The target is an antibiotic biosynthesis monooxygenase from Roseobacteraceae.

Target sequence: MAVLVIAELKTAYERRDTLLEFVQTLAAHSRAEPGCLSYRPMLDVDQAGTIVIVEKWQSAAALEAHGQTAHMADFKAELGGVEVSIETFDIANPS

Starting antibody Fv, numbered sequentially along each chain: VH: QVQLQESGPGLVKPSETLSLTCSISGVSVSSLLWSWIRQSPGKGLEWIGYITRSRRTFYNPSLKSRLTISVDTSKNQFSLKITSVTAADTAVYYCASPSPGTGDGFAYWGQGTPVTVSS VL: EIVLTQSPATLSVSPGGRASLSCRASQSIYIDLSWYQQKPGQAPRLVIYGTSNRATDISPRFSGSRSGTDFNLTISRMQSGDFAVYFCQQFLVAPLTFGQGTKLEIK

Co-folded model of the target and the binder:
């Protein structure tokens, strides 16, 4: 069962570009992980300080392994003052 | 092999500054995230703040601007200052850090140092 | 801030029995939850990280699990060294927060 993740990262607009640099580094590392099907950071057009990451993982196990990587630990440590919201969904893989 | 040890005065007068140092051995202070955590009967375990590997500091908003966490690479130490202390700052103070391979779990802890704020 | 609520506050278990401790997060923290054991006069000791991964030298009698925002620590075949206070802690984002603790005591 594949897993879809929608992560919202809300910060003050003045800090958005710095956060985006961390997100882009995270995305590059995450795309190289086993079981990462897609990893897409996006800017919210209506909320200037909000970055949305849409992720698709081959399995719950792949997502759990992603959560234990050094690049995730480094990224999360820099999120102080950022409002974080995460939703996960089990989805059927395309045939 | 990694060891952390807190040091500092055990008694501090109200309105003064609490200063603590964590001495680190077995790993470079530059290589990990380092955190201060305190524990009291009234508030349990309370995260104070941490300094990241990139040297950015993040503090608990409940303690506001009274905090300073800093690193001394030449002594392999990091420190905590809390200004304008009150009785509410009476606690056992721990330094702690995650290890590689434990995600964000704090695998390394000092023994803790009790601090009393009293006249 | 993310609030972690532990239950029960105190749990009495006979030696050799099984304990189940609960921690509920006030919002999704995915799997970013750790469990600590603390004995009187000692620092907390990491038992479980990332919901279900045992820390170094932790017995397989300890296991962790999650259902949504509800997390559990299970200890089977309780030994004398397992009676302690247990805390959960989230590291999704600063400010980091701890649960208030569950005291696991001998029946």

All structures and binding effects here are computed, and none has been tested experimentally.

## Variant 1

Problem: What happens with glutamate in place of light-chain Tyr30 (CDR-L1) and leucine in place of light-chain Val93 (CDR-L3)?

Solution: The modelled interaction gets much weaker. Tyr30 originally rests against target Leu63 and Thr88, and Val93 against target Leu79 and Val84. Charge or extra bulk may suit these largely nonpolar spots poorly, but the variant has no reliable pose to check.

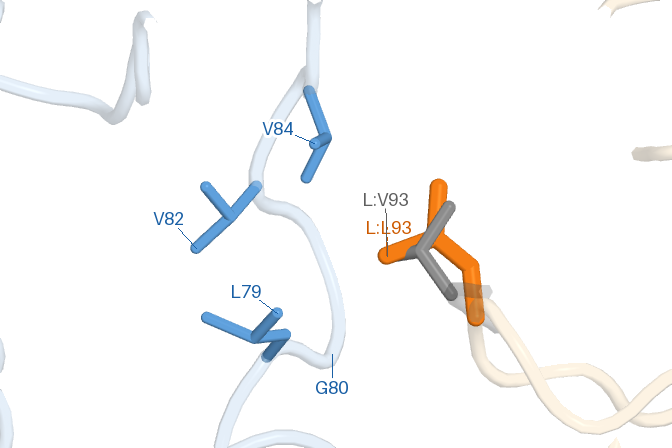
Leucine in place of light-chain Val93 near target Leu79 and Val84, with the old side chain gray, the new one orange and target residues blue. Only one of the repeated predictions is pictured each time, with dashes for its possible hydrogen bonds; a bond that most other predictions lack is treated as absent in the text.

## Variant 2

Problem: How does proline fare in place of heavy-chain Thr102, in CDR-H3?

Solution: It is predicted to be helpful and enters the working design. Threonine has no consistent target contact, while proline grazes target Gln68, and light-chain Leu92 gains contact with target Ile86. Proline restricts the backbone, so it may steady the loop.

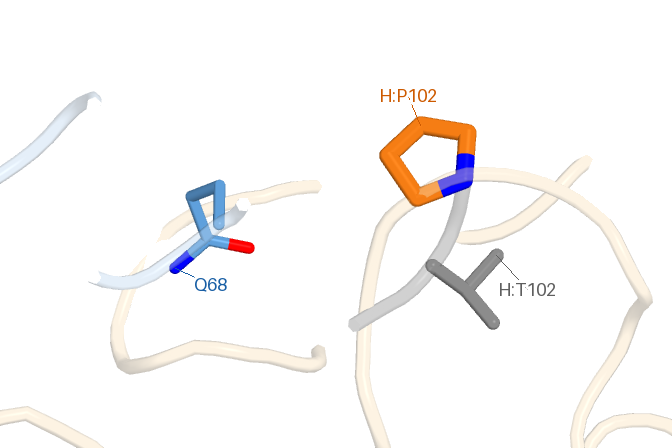
Proline in place of heavy-chain Thr102, with target Gln68.

## Variant 3

Problem: What does leucine do in place of light-chain Ala94, in CDR-L3?

Solution: It is computed to be strongly unfavorable. Alanine brushes target Gly80 and Gly81; leucine only skims target Ala77, Leu79 and Gly80. Light-chain Gln27 also loses its hydrogen bond to the backbone of target Val84, suggesting that the added bulk shifts the light chain.

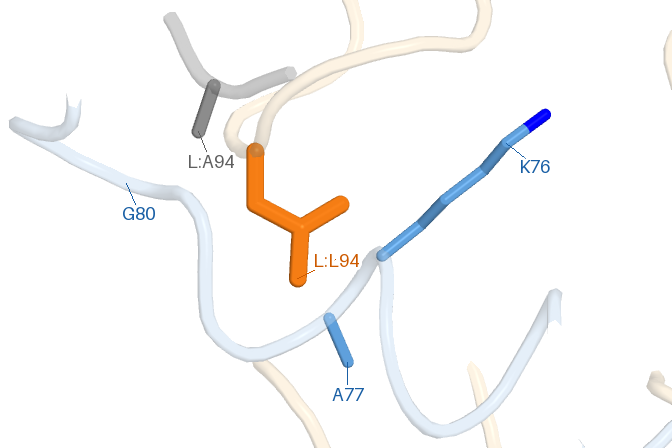
Leucine in place of light-chain Ala94, near target Ala77 and Gly80.

## Variant 4

Problem: What about isoleucine in place of heavy-chain Tyr50, in CDR-H2?

Solution: This scores far below the working design in the model. Tyrosine lies against target Ala77 and hydrogen-bonds to its backbone. Isoleucine has neither ring nor hydroxyl, which may explain why no dependable pose emerges.

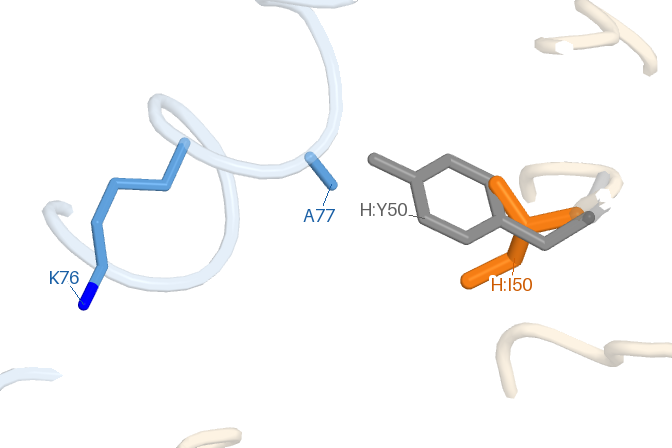
Isoleucine in place of heavy-chain Tyr50, laid onto the earlier pose beside target Lys76 and Ala77.

## Variant 5

Problem: How do phenylalanine in place of heavy-chain Tyr50 and aspartate in place of light-chain Tyr30 fare together?

Solution: The pair is predicted to be very harmful, and its pose is uncertain. Phenylalanine cannot hydrogen-bond to target Ala77, and aspartate is a poor partner for nonpolar target Leu63. Either could be responsible.

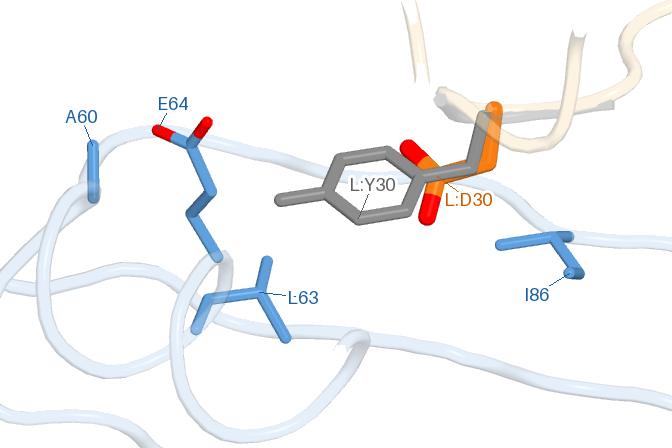
Aspartate in place of light-chain Tyr30, laid onto the earlier pose near target Leu63 and Glu64.

## Variant 6

Problem: What follows from lysine in place of heavy-chain Ser54 (CDR-H2) and phenylalanine in place of light-chain Tyr30?

Solution: The modelled interaction gets stronger, and both substitutions carry forward. Lysine trades serine's hydrogen bond to target Glu78 for packing along target Phe22 and Glu78. Phe30 still meets target Leu63, so the hydroxyl seems dispensable. In the light chain, Ile31 gains contact with target Gly67 and Gln68, and the Gly50 backbone hydrogen-bonds to that glutamine. The credit cannot be divided.

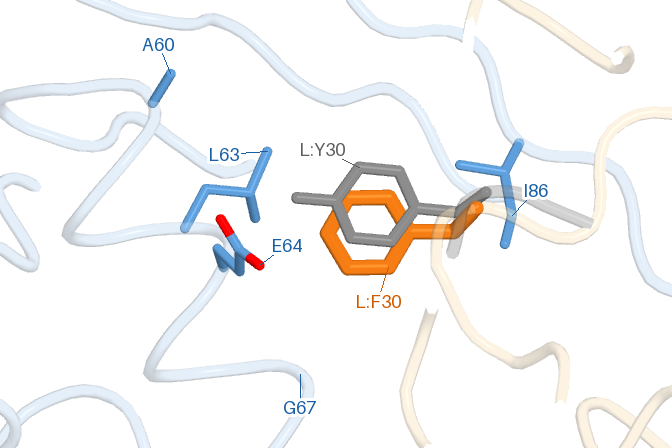
Phenylalanine in place of light-chain Tyr30, near target Leu63 and Gly67.

## Variant 7

Problem: What about serine in place of heavy-chain Thr52 (CDR-H2) and leucine in place of light-chain Gly50 (CDR-L2)?

Solution: The combination is computed to be favorable and becomes the working design. Serine keeps the hydrogen bond to target Glu78 but gives up packing there and at target Ala77. Leucine exchanges glycine's hydrogen bond for packing against target Gln68. Heavy-chain Arg56 now hydrogen-bonds to the target's Glu78 backbone, and light-chain Phe30 reaches target Gly67. Together, the substitutions may let the Fv settle more snugly.

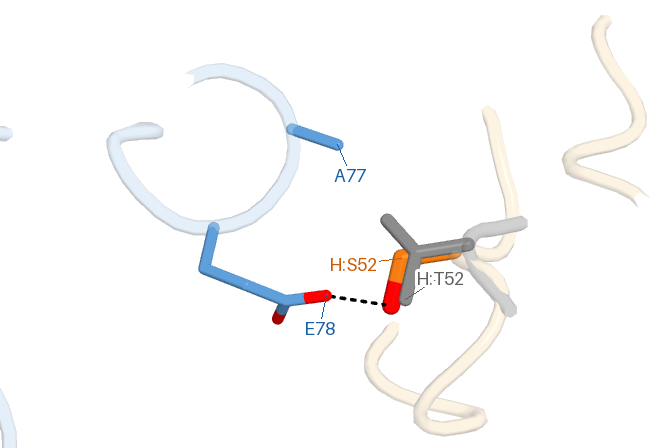
Serine in place of heavy-chain Thr52, beside target Ala77 and Glu78.

## Variant 8

Problem: How does the light chain respond to threonine in place of Asp32 (CDR-L1) and phenylalanine in place of Leu92 (CDR-L3)?

Solution: Predicted binding weakens sharply. Threonine still touches target Lys76 but, being neutral, loses the salt bridge, a plausible cause. Phenylalanine keeps leucine's partners, target Val84 and Ile86. Heavy-chain Arg56 loses its new hydrogen bond, and light-chain Ser28 parts from target Ile86.

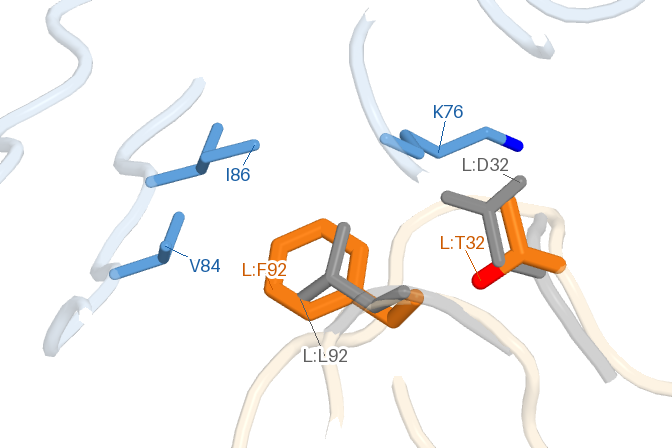
Threonine in place of light-chain Asp32 and phenylalanine in place of light-chain Leu92, with target Lys76, Val84 and Ile86.

## Variant 9

Problem: What happens with glycine in place of light-chain Asp32 and proline in place of light-chain Leu50?

Solution: The computed result falls far below the working design, without a trustworthy pose. Glycine removes the charge that pairs with target Lys76, while proline may distort the loop facing target Gln68.

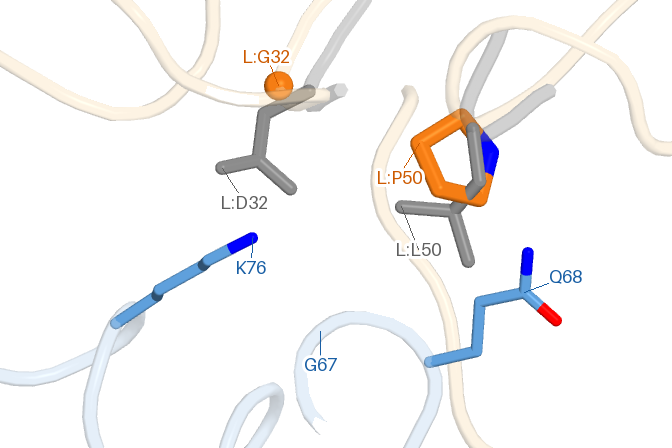
Glycine in place of light-chain Asp32 and proline in place of light-chain Leu50, with target Gln68 and Lys76.

## Variant 10

Problem: What comes of isoleucine in place of heavy-chain Arg56 (CDR-H2) and serine in place of light-chain Asn53 (CDR-L2)?

Solution: The modelled interaction gets weaker. Arginine lies against target Phe22 and holds target Glu78 by a salt bridge and backbone hydrogen bond; isoleucine merely grazes both. Serine loses asparagine's hydrogen bond to target Gln68. Both losses could matter.

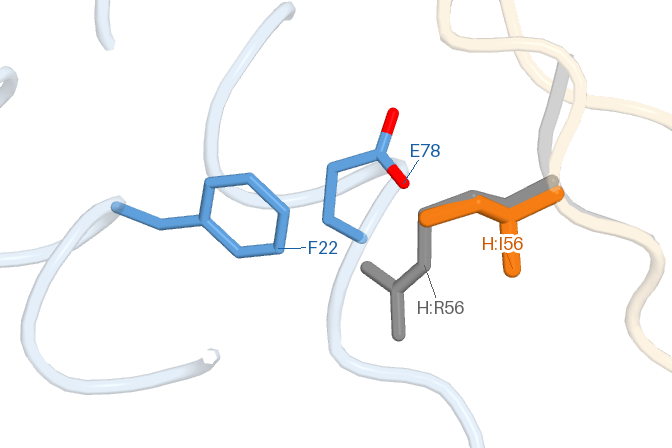
Isoleucine in place of heavy-chain Arg56, near target Phe22 and Glu78.

## Variant 11

Problem: How do leucine in place of heavy-chain Phe58 (CDR-H2) and isoleucine in place of light-chain Leu92 fare?

Solution: They are computed to be highly unfavorable. Phe58 covers target Glu78 and Gly80, and Leu92 meets target Val84 and Ile86. Both replacements remain hydrophobic, so shape may matter, though the pose is too uncertain to show how.

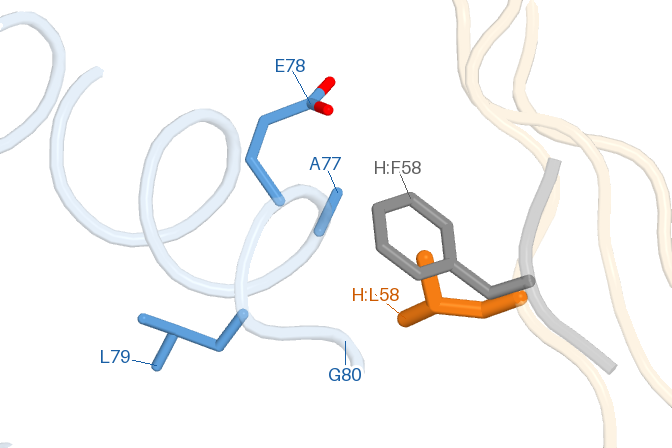
Leucine in place of heavy-chain Phe58, near target Glu78 and Gly80.

## Variant 12

Problem: What if isoleucine in place of heavy-chain Arg56 accompanies phenylalanine in place of light-chain Val93?

Solution: The predicted harm is large. Isoleucine again forfeits the bonds to target Glu78. Phenylalanine keeps target Leu79 and Val84 and adds target Glu83, but may crowd its neighbors: light-chain Leu92 leaves target Val84, light-chain Ser28 leaves target Ile86, and heavy-chain Pro102 leaves target Thr69.

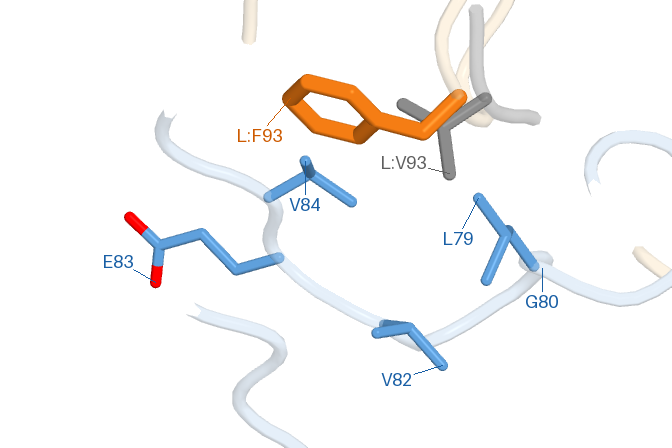
Phenylalanine in place of light-chain Val93, near target Leu79, Glu83 and Val84.

## Variant 13

Problem: What about lysine in place of heavy-chain Arg53 (CDR-H2) and methionine in place of light-chain Val93?

Solution: Modelled binding becomes much weaker. Lysine preserves the salt bridge to target Asp74. Methionine keeps target Val84 but swaps target Leu79 for Glu83, and light-chain Ser28 again loses target Ile86. A poorer fit at position 93 is plausible but not isolated.

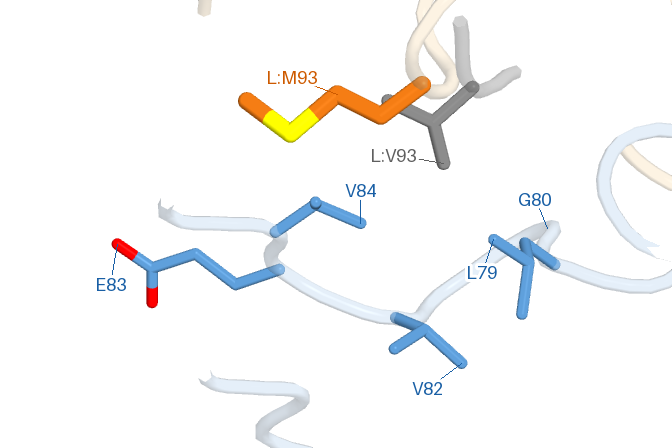
Methionine in place of light-chain Val93, near target Leu79, Glu83 and Val84.

## Variant 14

Problem: What do leucine in place of light-chain Asp32 and tryptophan in place of light-chain Asn53 do?

Solution: They are predicted to be severely harmful, and no convincing pose forms. Leucine cannot balance the charge of target Lys76, and tryptophan may be too bulky where asparagine hydrogen-bonds to target Gln68.

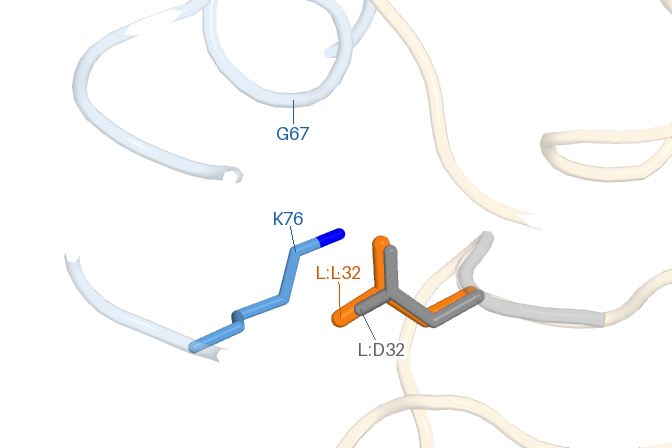
Leucine in place of light-chain Asp32, with target Gly67 and Lys76.

## Variant 15

Problem: What happens with threonine back in place of heavy-chain Ser52 and lysine in place of light-chain Asn53?

Solution: The pair scores far below the working design in the model. Threonine keeps the hydrogen bond to target Glu78 and regains its packing, while lysine touches target Gln68 without hydrogen-bonding. Heavy-chain Arg56 loses its backbone hydrogen bond, heavy-chain Pro102 loses target Thr69, and light-chain Phe30 loses target Gly67. This partly reverses variant 7, hinting that serine leaves useful room, though lysine may be responsible.

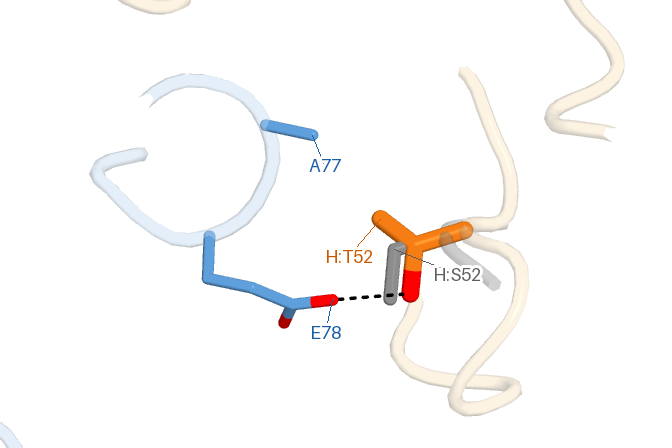
Threonine in place of heavy-chain Ser52, beside target Ala77 and Glu78.

## Variant 16

Problem: How do methionine in place of heavy-chain Leu33 (CDR-H1) and leucine in place of light-chain Phe30 fare?

Solution: They are computed to be unfavorable. Methionine firms up a faint contact with target Ala77, but Leu30 abandons target Leu63 and Gly67 for Ile86. An aromatic ring may span that helical surface better.

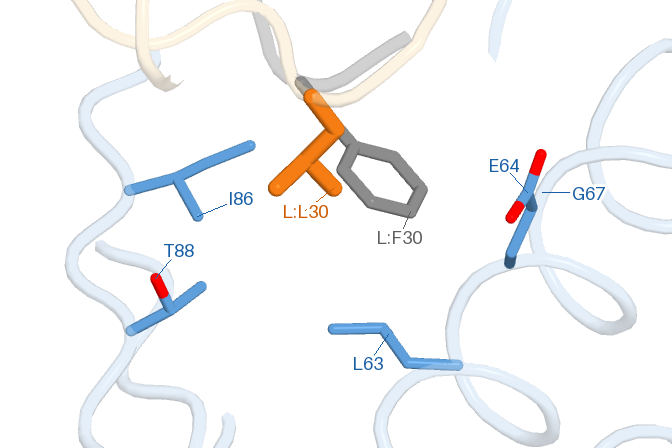
Leucine in place of light-chain Phe30, near target Leu63, Gly67 and Ile86.

## What the predictions favor

The best design is variant 7, predicted to bind far better than the start, with a confidently modelled interface. It carries heavy-chain Ser52, Lys54 and Pro102, and light-chain Phe30 and Leu50.

Final sequence: VH: QVQLQESGPGLVKPSETLSLTCSISGVSVSSLLWSWIRQSPGKGLEWIGYISRKRRTFYNPSLKSRLTISVDTSKNQFSLKITSVTAADTAVYYCASPSPGPGDGFAYWGQGTPVTVSS VL: EIVLTQSPATLSVSPGGRASLSCRASQSIFIDLSWYQQKPGQAPRLVIYLTSNRATDISPRFSGSRSGTDFNLTISRMQSGDFAVYFCQQFLVAPLTFGQGTKLEIK

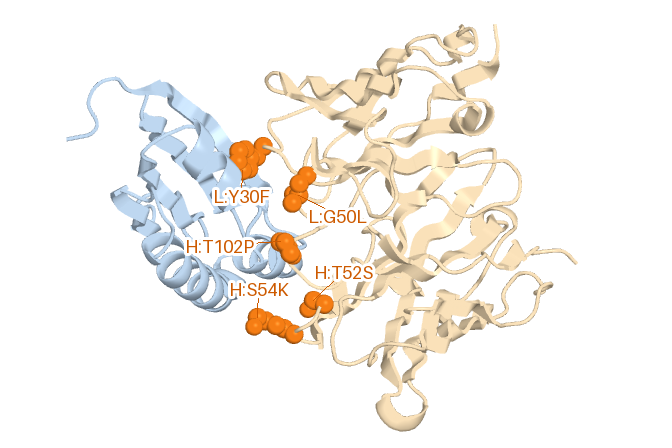
The final complex, with the target pale blue, the binder pale orange and the substituted side chains as orange spheres.

Most substitutions come in pairs, so individual preferences remain inferences. Along the target helix bearing Asp74, Lys76, Ala77 and Glu78, the predictions favor complementary charges and hydrogen bonds. Light-chain Asp32 and heavy-chain Asp104 pair with target Lys76. In the heavy chain, Arg53 pairs with target Asp74 and Tyr50 bonds to the target's Ala77 backbone, while small Ser52, long basic Lys54 and Arg56, and aromatic Phe58 surround target Glu78.

Elsewhere, the predictions favor close fit: an aromatic ring at light-chain 30 over target Leu63 and Gly67, light-chain Leu50 and Asn53 to cover and hydrogen-bond target Gln68, and rigid heavy-chain Pro102 beside target Thr69. Light-chain Leu92 and Val93 suit the nonpolar patch of target Leu79, Val84 and Ile86.

They disfavor replacing heavy-chain Tyr50, removing the charge at light-chain 32 or heavy-chain 56, placing an acid at light-chain 30, and enlarging light-chain 93 or 94.